# Designing an antibody Fv against a PEBP-like protein from the Elliptochloris clade

Target, PEBP-like protein: MHSVDPAKEARKPTATSDYPDQLSDTTVALAAAKVIPDVVSRVTDTATLTIEYDGKPEEPTITIAGTDTYTLVMVDPDAPSPDHPKYRFFLHWLVVNIPGVDVNRGEVVTAYMGPSPPKGTHRYVFLLYKQNGRVSAKNPHSRQNFTLHQFTKEHSLGDPAAAVFFYSAPEE

Starting design, VH and VL, each numbered sequentially along its own chain: VH: QVQLVQSGAEVKKPGSSVKVSCKASGGTFSNYAIIWVRQAPGQGLEWMGRILLIYGDTNYAQKFQGRVTITADKSTTTAYMELSSLRSEDTAVYYCARENIFDVYGGFDDWGQGTLVTVSS VL: DIQMTQSPSTLSASVGDRVTITCRASQSINSYLAWYQQKPGKAPKLLIYKASTLQSGVPSRFSGSGSGTEFTLTISSLQPDDFATYYCQQDYDSLDTFGQGTKLEIK

Here is the predicted structure of the unmutated complex.
């Protein structure tokens, strides 16, 4: 008997050229992919986050629907492979003090690094947090073992207001 | 058939820097991390840091943060460890080793021969 | 950082003896622990990884056990070639911390 996982089927990667044009997720999809609870405990759904790659591996276009100041985090919980995620969470992008809808007006703490999964199918997770004031953060010394929950606690970010993910795997 | 060949012994003065090389042969260079470990005379093994060759991302032991820099050159399949502001306590044999990123819990099977760095006035 | 503590620091034994070396982690590392043998002037040699998996080419008299915070390396019948220093190393996080070593000497 097959169980069907719509989130996994809708986001299964095939090759790097298969970057999705536009991403938007629900709590059901996040739970089905185990982003809840592997990455975050819950998502409040109090903002809208849309990710567009335009079919290319370059830095994606981020659309935020909301009026607060935001922090955007992109992590890979499956680095270097899902079987042996020793580097969880691998930090791919960190932008703070985003005013309203435009990520490009935020302060980049950790520069965007595109997916390059060495083995297996990895989840690439975007998290959007509402800020309670300005955030002062320094680029971590390493992208490996980024302590996401310590970071959010230190900056009083709470649970993410939105989350989106996609799968990517190495080309054969 | 994997081999890691390190640069030769060095004698350094306090306050200077040393850069040790580790040339890798065999396998696909980007499929590995290069690890640096040192051992002072009569002492145990001390992990210094790692470079993930696929990303160029580095991770250092807190003790060495700010003094160590690990780099790699894919065209020559060579990793480098540079330690600055040398003190007599930095006298040690410095080893490089490889970690297979496809089995990061497999330990360090391939080691360089070691490079003695002596810090004396 | 995860701290790794080995005991004993020095162990005296005779050929044919069964010896046990212990490694304790400051927090759970699941089964992600490796053991190394080192002889003077040589690089370390991997013996065991994932707590209990024997590296290819290592004699079957070597075995490892444990999980969580407590691990052991056992040599079932000590041979002359086994007099060396032994290190454990945690493989749980990206910092790869080593124990301080156990020197195994001939009695």
């Amino acid at each position: 008997m097959h169980s069907v996982d719509p989130a996994k089927e809708a986001r299964k990667p095939t090759a790097t050229s298969d970057y999705p044009d536009q991403l938007s997720d629900t709590t059901v999809a996040l739970a089905a992919a185990k982003v809840i609870p592997d990455v975050v405990s819950r998502v409040t759904d109090t903002a809208t986050l849309t990710i567009e790659y335009d079919g290319k591996p370059e830095e994606p276009t981020i659309t935020i629907a909301g009026t607060d100041t935001y922090t955007l985090v992109m992590v890979d919980p499956d680095a270097p492979s899902p079987d042996h995620p020793k580097y969880r969470f691998f930090l791919h992008w960190l932008v703070v003090n985003i005013p309203g809808v435009d990520v490009n007006r935020g302060e980049v703490v950790t520069a965007y690094m595109g997916p390059s999964p060495p083995k297996g199918t990895h989840r690439y997770v975007f998290l959007l947090y509402k800020q309670n004031g300005r955030v002062s953060a320094k680029n971590p010394h390493s992208r490996q073992n980024f302590t996401l929950h310590q970071f959010t606690k230190e900056h009083s970010l709470g649970d993410p207001a939105a989350a989106v993910f996609f799968y990517s795997a190495p080309e054969e | 058939q994997v081999q890691l060949v390190q640069s030769g012994a060095e004698v350094k003065k306090p306050g200077s820097s040393v850069k040790v090389s580790c040339k890798a042969s065999g396998g696909t260079f980007s499929n590995y991390a290069i690890i640096w470990v040192r051992q002072a005379p009569g002492q145990g093994l001390e992990w210094m840091g790692r470079i993930l060759l696929i990303y160029g991302d580095t991770n250092y032991a807190q003790k060495f943060q700010g003094r160590v820099t690990i780099t790699a050159d894919k065209s020559t399949t060579t990793a480098y460890m540079e330690l600055s502001s040398l003190r007599s306590e930095d006298t040690a044999v410095y080893y490089c080793a490889r970690e297979n990123i496809f089995d990061v819990y497999g330990g360090f099977d391939d080691w360089g021969q070691g490079t003695l760095v002596t810090v004396s006035s | 950082d995860i701290q790794m503590t080995q005991s004993p620091s020095t162990l005296s034994a005779s050929v044919g003896d069964r010896v046990t070396i212990t490694c304790r982690a400051s927090q759970s590392i699941n089964s992600y622990l490796a053991w190394y043998q080192q002889k003077p002037g040589k690089a370390p040699k991997l013996l065991i990884y994932k707590a209990s998996t024997l590296q290819s080419g290592v004699p079957s008299r070597f075995s490892g056990s444990g999980s969580g915070t407590e691990f052991t390396l056992t040599i079932s019948s000590l041979q002359p070639d086994d007099f060396a220093t032994y290190y454990c190393q945690q493989d749980y996080d990206s910092l790869d911390t080593f124990g301080q070593g156990t020197k195994l000497e001939i009695k």

All structures and binding effects here are computed rather than measured, and they could be wrong.

## VH V to R at position 104, VL S to V at position 94

Variant VH V to R at position 104 with VL S to V at position 94 -> predicted affinity loss. VH V104, in CDR-H3, rests against the target's P80 and K86, while R104 leans on H84 instead. In CDR-L3, VL S94 touches Y87 and Q144 and hydrogen-bonds to N145 through both side chain and backbone; V94 keeps only packing against N145. Valine's side chain cannot hydrogen-bond, which may contribute, but the two mutations are not separated. The starting design remains the current lead.

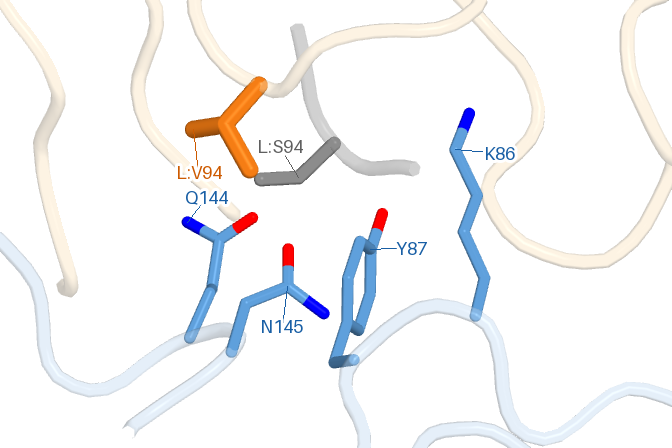
VL S to V at position 94, with the old side chain in gray, the new one in orange and target residues K86, Y87, Q144 and N145 in blue. Each close-up shows one of several predicted models, with close polar atoms joined by dashes; the text counts only contacts that most of the models share.

## VH D to W at position 57, VH T to Y at position 58

Mutant VH D to W at position 57 with VH T to Y at position 58; the target binding is predicted to be greatly diminished. Both residues sit in CDR-H2. D57 packs against F90 and R143 and hydrogen-bonds to S142, Q144 and the backbone of R143, while T58 adds a backbone hydrogen bond to S142. With both replaced, the model finds no placement it trusts. Tryptophan is bulky and uncharged, so it probably cannot stand in for aspartate in this polar patch. The lead is unchanged.

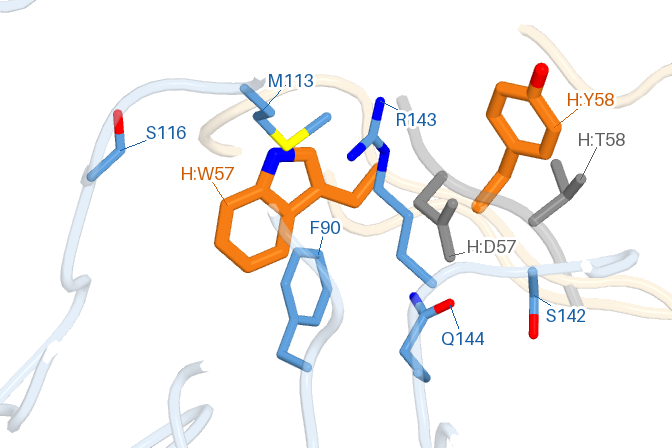
VH D to W at position 57 and T to Y at position 58, shown with target residues F90, M113, S116, S142, R143 and Q144.

## VL D to I at position 93

So here's the deal with the VL D to I variant at position 93: it is predicted to bind the target better. This CDR-L3 residue only grazes K86 and N145, and isoleucine does the same. Elsewhere, VH Y55 trades S116 for P118, and VH E99 loses a hydrogen bond to Y87. These contacts don't explain the gain. I93 is carried forward in the new lead.

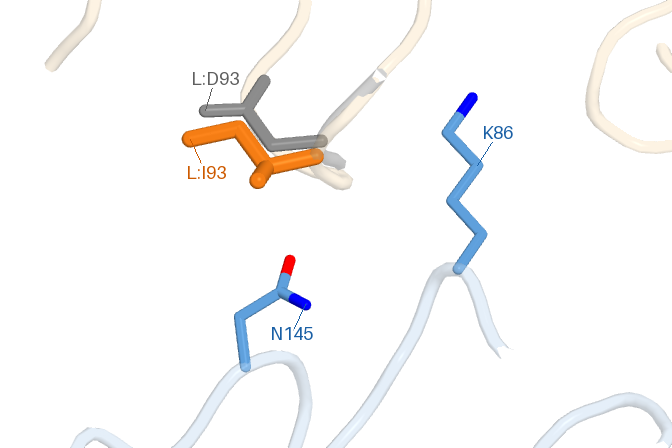
VL D to I at position 93, shown with target residues K86 and N145.

## VH Y to K at position 105, VL I to F at position 93

It is VH Y to K at position 105 with VL I to F at position 93 whose consequences for binding are reported here: predicted binding worsens. In CDR-H3, VH Y105 lies against H84 and K86, but K105 holds no lasting contact with the target. VL F93 still brushes N145 but no longer K86. VL Y32 picks up packing and a hydrogen bond to H84, and VL S94 gains packing on N145, without rescuing the design. A second lysine near K86 probably suffers from like-charge repulsion, though F93 may matter too. The lead keeps Y105 and I93.

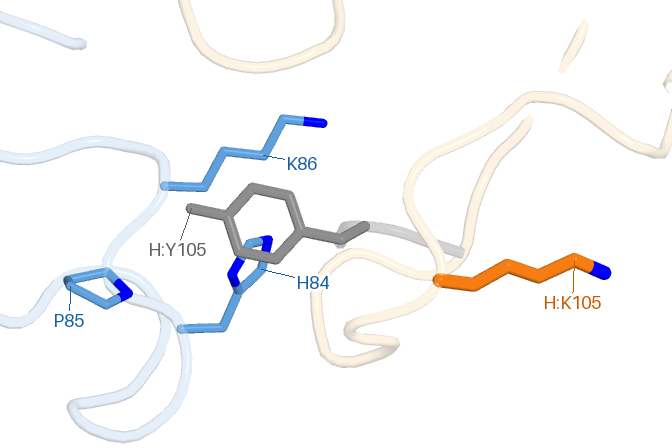
VH Y to K at position 105, shown with target residues H84, P85 and K86.

## VH D to K at position 57, VL Y to L at position 92, VL I to S at position 93

Variant VH D to K at position 57 with VL Y to L at position 92 and I to S at position 93 -> large predicted affinity loss. D57 again starts with its contacts to F90, S142, R143 and Q144. VL Y92 and I93 contribute only light touches, Y92 to K86 and I93 to K86 and N145. The triple mutant has no reliable predicted pose. Lysine reverses the charge beside R143, a likely problem, but the design cannot assign blame to one mutation. All three are dropped.

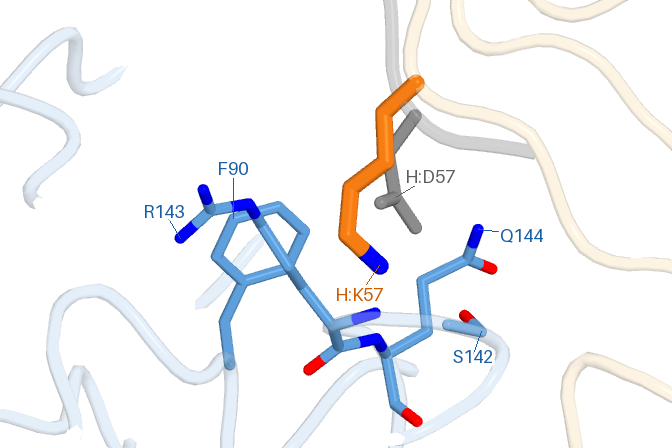
VH D to K at position 57, with the variant laid onto the earlier design's pose and target residues F90, S142, R143 and Q144 drawn.

## VH T to I at position 58

Mutant VH T to I at position 58; the target binding is predicted to be preserved, at about the lead's level. T58's backbone hydrogen bond to S142 disappears, and I58 makes no stable contact. Around it, VH L52 swaps Q144 for F90, VH Y55 gains M113, and VH N59 gains a hydrogen bond to the backbone of H141. VH D57 loses its packing on F90 and its hydrogen bond to S142. The gains and losses may roughly cancel. With no clear advantage, I58 is not carried forward.

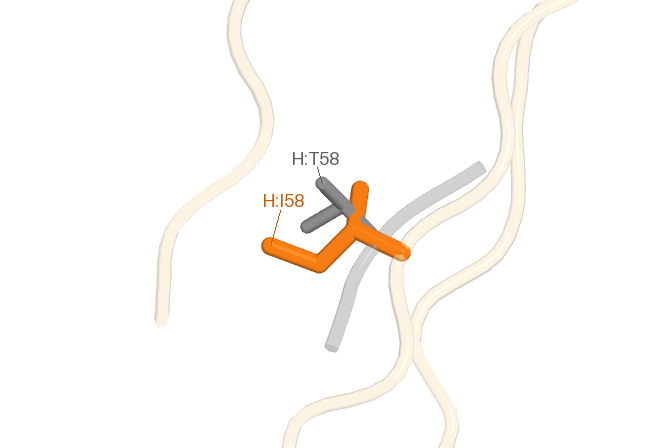
VH T to I at position 58, with the old binder laid onto the new pose and no target residue close enough to be drawn.

## VH F to W at position 102

So here's the deal with the VH F to W variant at position 102: it is predicted to bind the target worse. F102, in CDR-H3, packs against P118 and K119. W102 keeps K119 and adds a backbone hydrogen bond to it, but lets go of P118. VH Y55 loses P118 as well, while gaining H92 and M113, and VH L52 gains F90. Tryptophan's extra size may be hard to fit beside P118. F102 stays in the lead.

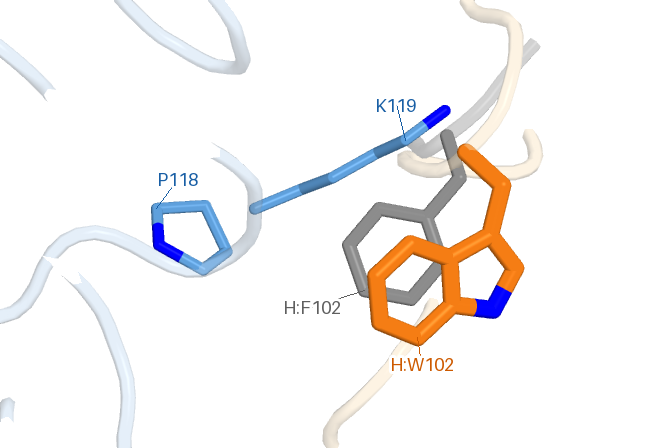
VH F to W at position 102, shown with target residues P118 and K119.

## VH L to P at position 52, VL S to A at position 94

It is VH L to P at position 52 with VL S to A at position 94 whose consequences for binding are reported here: predicted binding improves. In CDR-H2, P52 keeps L52's packing on Y87 and Q144. VL A94 gives up the side-chain hydrogen bonds to Q144 and N145, but retains packing on Y87 and the backbone hydrogen bond to N145. VH R50 and Y55 now pack on Y87, and VH D57 adds a backbone hydrogen bond to Q144. Those new contacts may help, but the mutations' separate shares are unknown. Both enter the new lead.

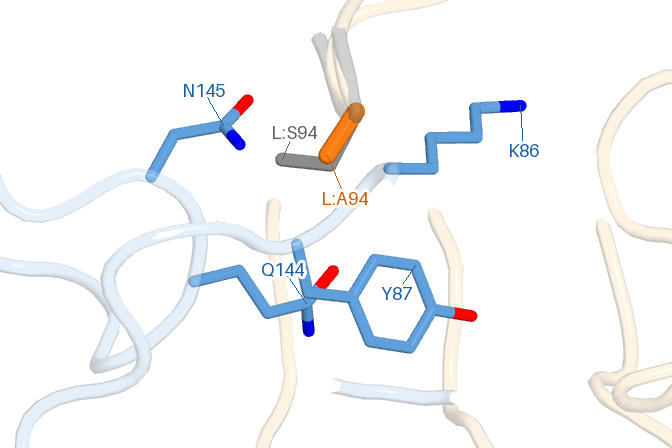
VL S to A at position 94, shown with target residues K86, Y87, Q144 and N145.

## VL D to N at position 96

Variant VL D to N at position 96 -> large predicted affinity loss. D96, in CDR-L3, forms a salt bridge with K86; N96 forms no lasting contact at all. VL A94 gains packing on Q144, which evidently does not compensate in the prediction. Asparagine is similar in size but neutral, so the lost charge is the likely reason. D96 stays.

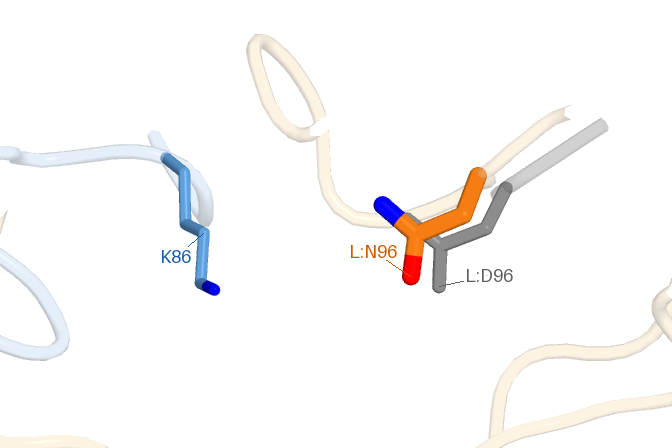
VL D to N at position 96, shown with target residue K86.

## VH Y to I at position 55

Mutant VH Y to I at position 55; the target binding is predicted to be greatly diminished. In the lead, this CDR-H2 tyrosine packs against P80, Y87, F90 and P118. With isoleucine, no dependable pose emerges. Isoleucine is smaller and lacks an aromatic ring, so it probably cannot cover the same greasy surface. Y55 stays.

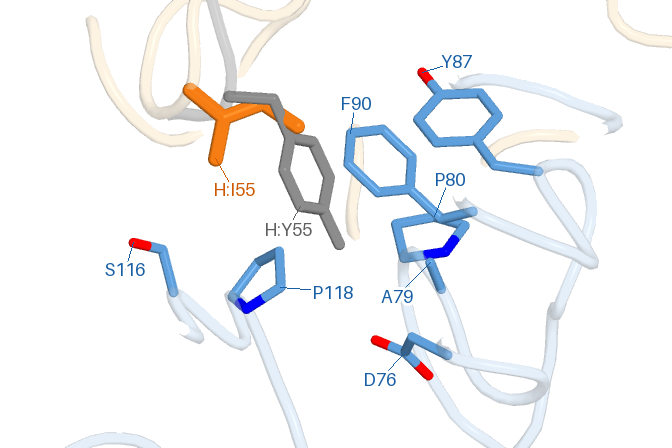
VH Y to I at position 55, with the variant laid onto the earlier design's pose and target residues D76, A79, P80, Y87, F90, S116 and P118 drawn.

## VH P to G at position 52, VH I to A at position 101, VH D to E at position 103

So here's the deal with the VH variant carrying P to G at position 52, I to A at position 101 and D to E at position 103: it is predicted to bind the target much worse. P52 packs on Y87 and Q144, I101 on P80 and P118, and D103 has only a glancing contact with H84. The variant yields no trustworthy pose. Glycine and alanine offer less hydrophobic surface, a plausible cause, though the three changes cannot be untangled. The lead is unchanged.

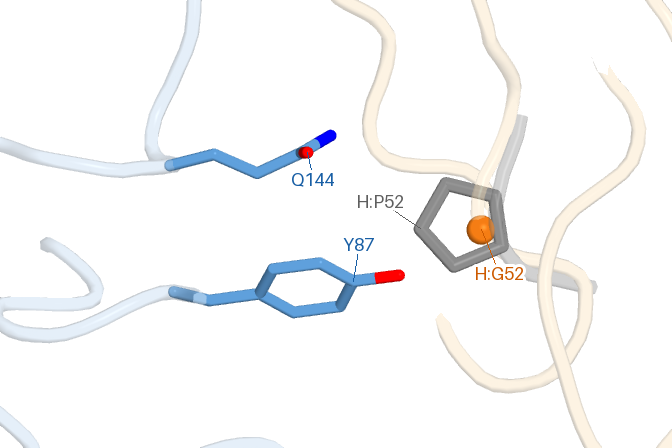
VH P to G at position 52, with the variant laid onto the earlier design's pose and target residues Y87 and Q144 drawn.

## VH E to Y at position 99

It is VH E to Y at position 99 whose consequences for binding are reported here: predicted binding worsens sharply. E99, in CDR-H3, pairs a salt bridge to K86 with a hydrogen bond to Y87. Y99 keeps only the hydrogen bond. VH V104 exchanges P80 and K86 for D83 and a backbone hydrogen bond to H84, VL Y32 gains H84, and VH D57 loses F90. Tyrosine carries no negative charge to answer K86, which likely accounts for much of the loss. E99 stays.

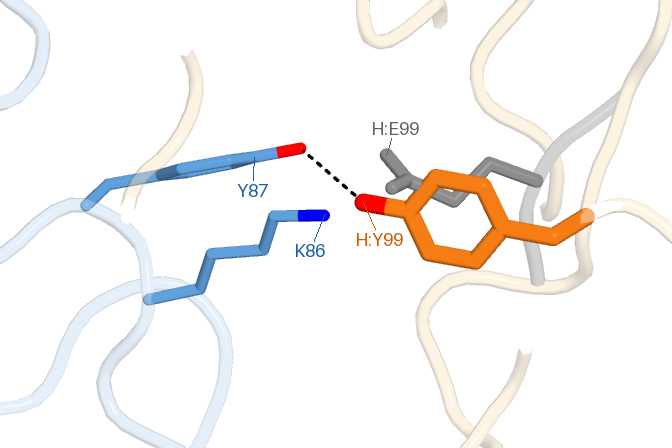
VH E to Y at position 99, shown with target residues K86 and Y87.

## VH F to M at position 102, VL N to G at position 30, VL Y to L at position 32

Variant VH F to M at position 102 with VL N to G at position 30 and Y to L at position 32 -> predicted affinity gain. M102 holds on to P118 and K119 and adds a backbone hydrogen bond to K119. The two CDR-L1 positions have no lasting target contact before or after. VH R50 trades packing on Y87 for a hydrogen bond to it, VH V104 gains Y87, and VH Y105 gains a hydrogen bond to the backbone of K86. The added contacts may explain the gain, but no single mutation can claim it. All three join the new lead.

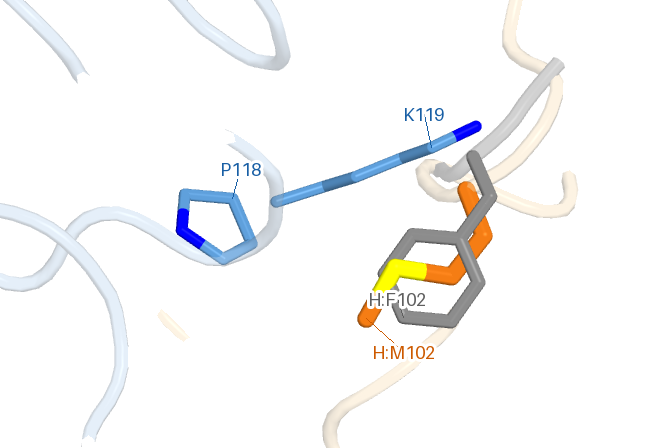
VH F to M at position 102, shown with target residues P118 and K119.

## VL D to E at position 96

Mutant VL D to E at position 96; the target binding is predicted to be preserved, about equal to the lead's. E96 keeps the salt bridge with K86 and also packs against it, while VH R50 gains packing on Y87 and a hydrogen bond to Q144. The shared negative charge probably explains why the swap is tolerated, though the extra contacts bring no clear gain. D96 remains in the lead.

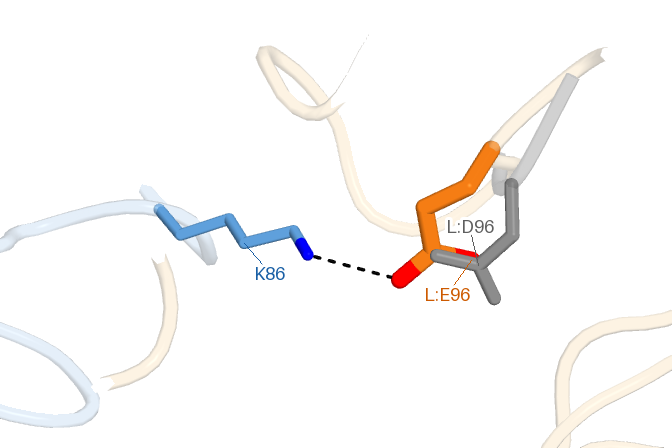
VL D to E at position 96, shown with target residue K86.

## VH R to E at position 50, VH Y to T at position 55, VL D to G at position 91

So here's the deal with the variant combining VH R to E at position 50, VH Y to T at position 55 and VL D to G at position 91: it is predicted to bind the target much worse. R50 sits near the like-charged K86; E50 forms a salt bridge there and keeps the hydrogen bond to Y87. But T55 loses Y87, F90 and P118, merely skimming Q144, and G91 replaces D91's salt bridge to K86 with a backbone hydrogen bond to H84. The whole pose shifts. Threonine's small side chain probably cannot replace tyrosine's packing, though the mutations' effects remain mixed. None is kept.

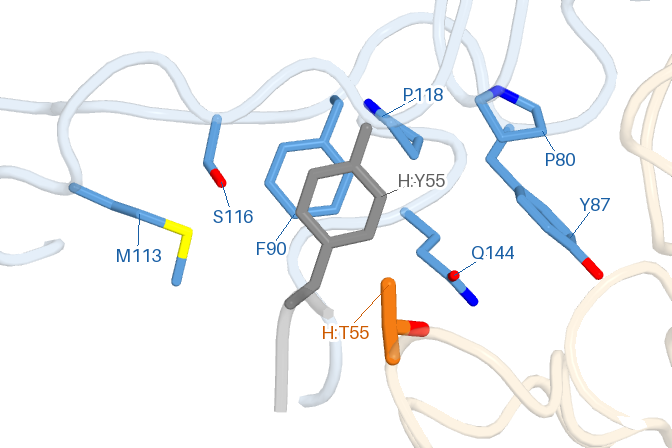
VH Y to T at position 55, shown with target residues P80, Y87, F90, M113, S116, P118 and Q144.

## VH Y to F at position 55, VL D to L at position 91

It is VH Y to F at position 55 with VL D to L at position 91 whose consequences for binding are reported here: predicted binding worsens sharply. F55 keeps Y87, F90 and P118 and even adds P80. VL L91, however, loses the salt bridge and only grazes K86. VH R50 swaps its hydrogen bond to Y87 for packing, and VH D57 loses F90 and a hydrogen bond to Q144. Losing a negative charge beside K86 is a plausible cause, but the loss of tyrosine's hydroxyl could also contribute. Neither mutation is kept.

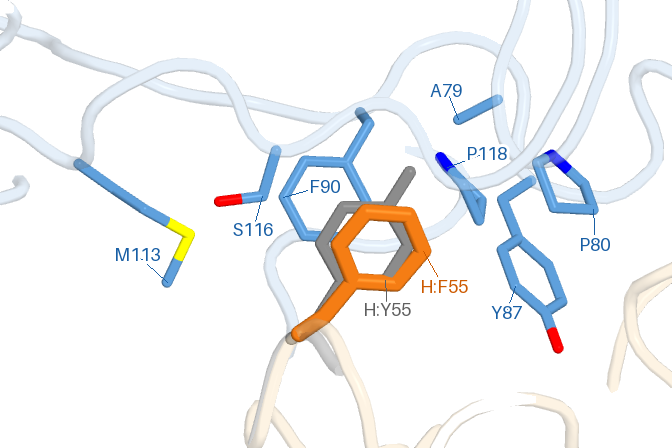
VH Y to F at position 55, shown with target residues A79, P80, Y87, F90, M113, S116 and P118.

## The final design

The overall best is the lead carrying VH L to P at position 52 and F to M at position 102, plus VL N to G at position 30, Y to L at position 32, D to I at position 93 and S to A at position 94. Its predicted binding is far better than the starting design's.

Final design, VH and VL: VH: QVQLVQSGAEVKKPGSSVKVSCKASGGTFSNYAIIWVRQAPGQGLEWMGRIPLIYGDTNYAQKFQGRVTITADKSTTTAYMELSSLRSEDTAVYYCARENIMDVYGGFDDWGQGTLVTVSS VL: DIQMTQSPSTLSASVGDRVTITCRASQSIGSLLAWYQQKPGKAPKLLIYKASTLQSGVPSRFSGSGSGTEFTLTISSLQPDDFATYYCQQDYIALDTFGQGTKLEIK

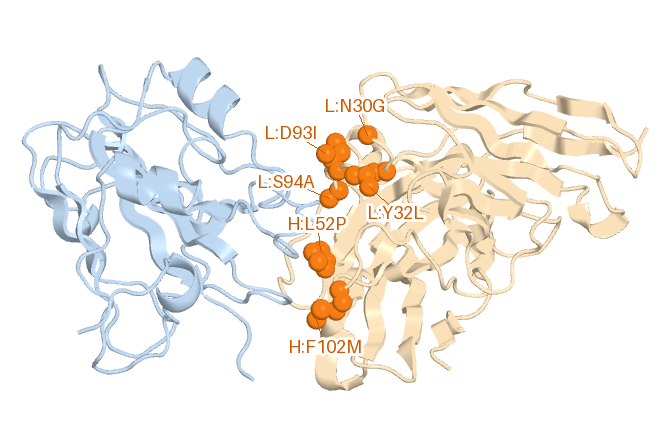
The whole final complex, with the target in pale blue, the binder in pale orange and the side chains that differ from the start as orange spheres.

## What this target wants from a binder

The predictions favor negative charge around the target's K86. VH E99 and VL D96 have the clearest support, since neutral replacements at either position cost a great deal on their own. Glutamate also works at VL 96. VL D91 appears to play the same role, but it was only changed alongside VH Y55.

Next comes a hydrophobic surface around Y87, F90 and P118. VH 55 favors a tyrosine: isoleucine alone fares far worse, while threonine and phenylalanine fail only in company, so the hydroxyl's value is unsettled. Nearby, VH 102 favors a side chain that reaches both P118 and K119, as phenylalanine and methionine do; tryptophan fares worse. Proline at VH 52 suits Y87 and Q144, though its own share of the gain is unknown.

At the polar edge, VH D57 reaches S142, R143 and Q144. Tryptophan and lysine there both accompany large losses, always with other mutations, so keeping aspartate is the cautious choice. VH T58 is more forgiving and accepts isoleucine.

On the light chain, isoleucine at position 93 is favored over aspartate for reasons the contacts don't reveal. Alanine at 94 is compatible with a better design, provided its backbone hydrogen bond to N145 remains.

What to avoid, then, is neutralizing the acids that face K86, adding positive charge beside it, or shrinking the aromatic side chain at VH 55.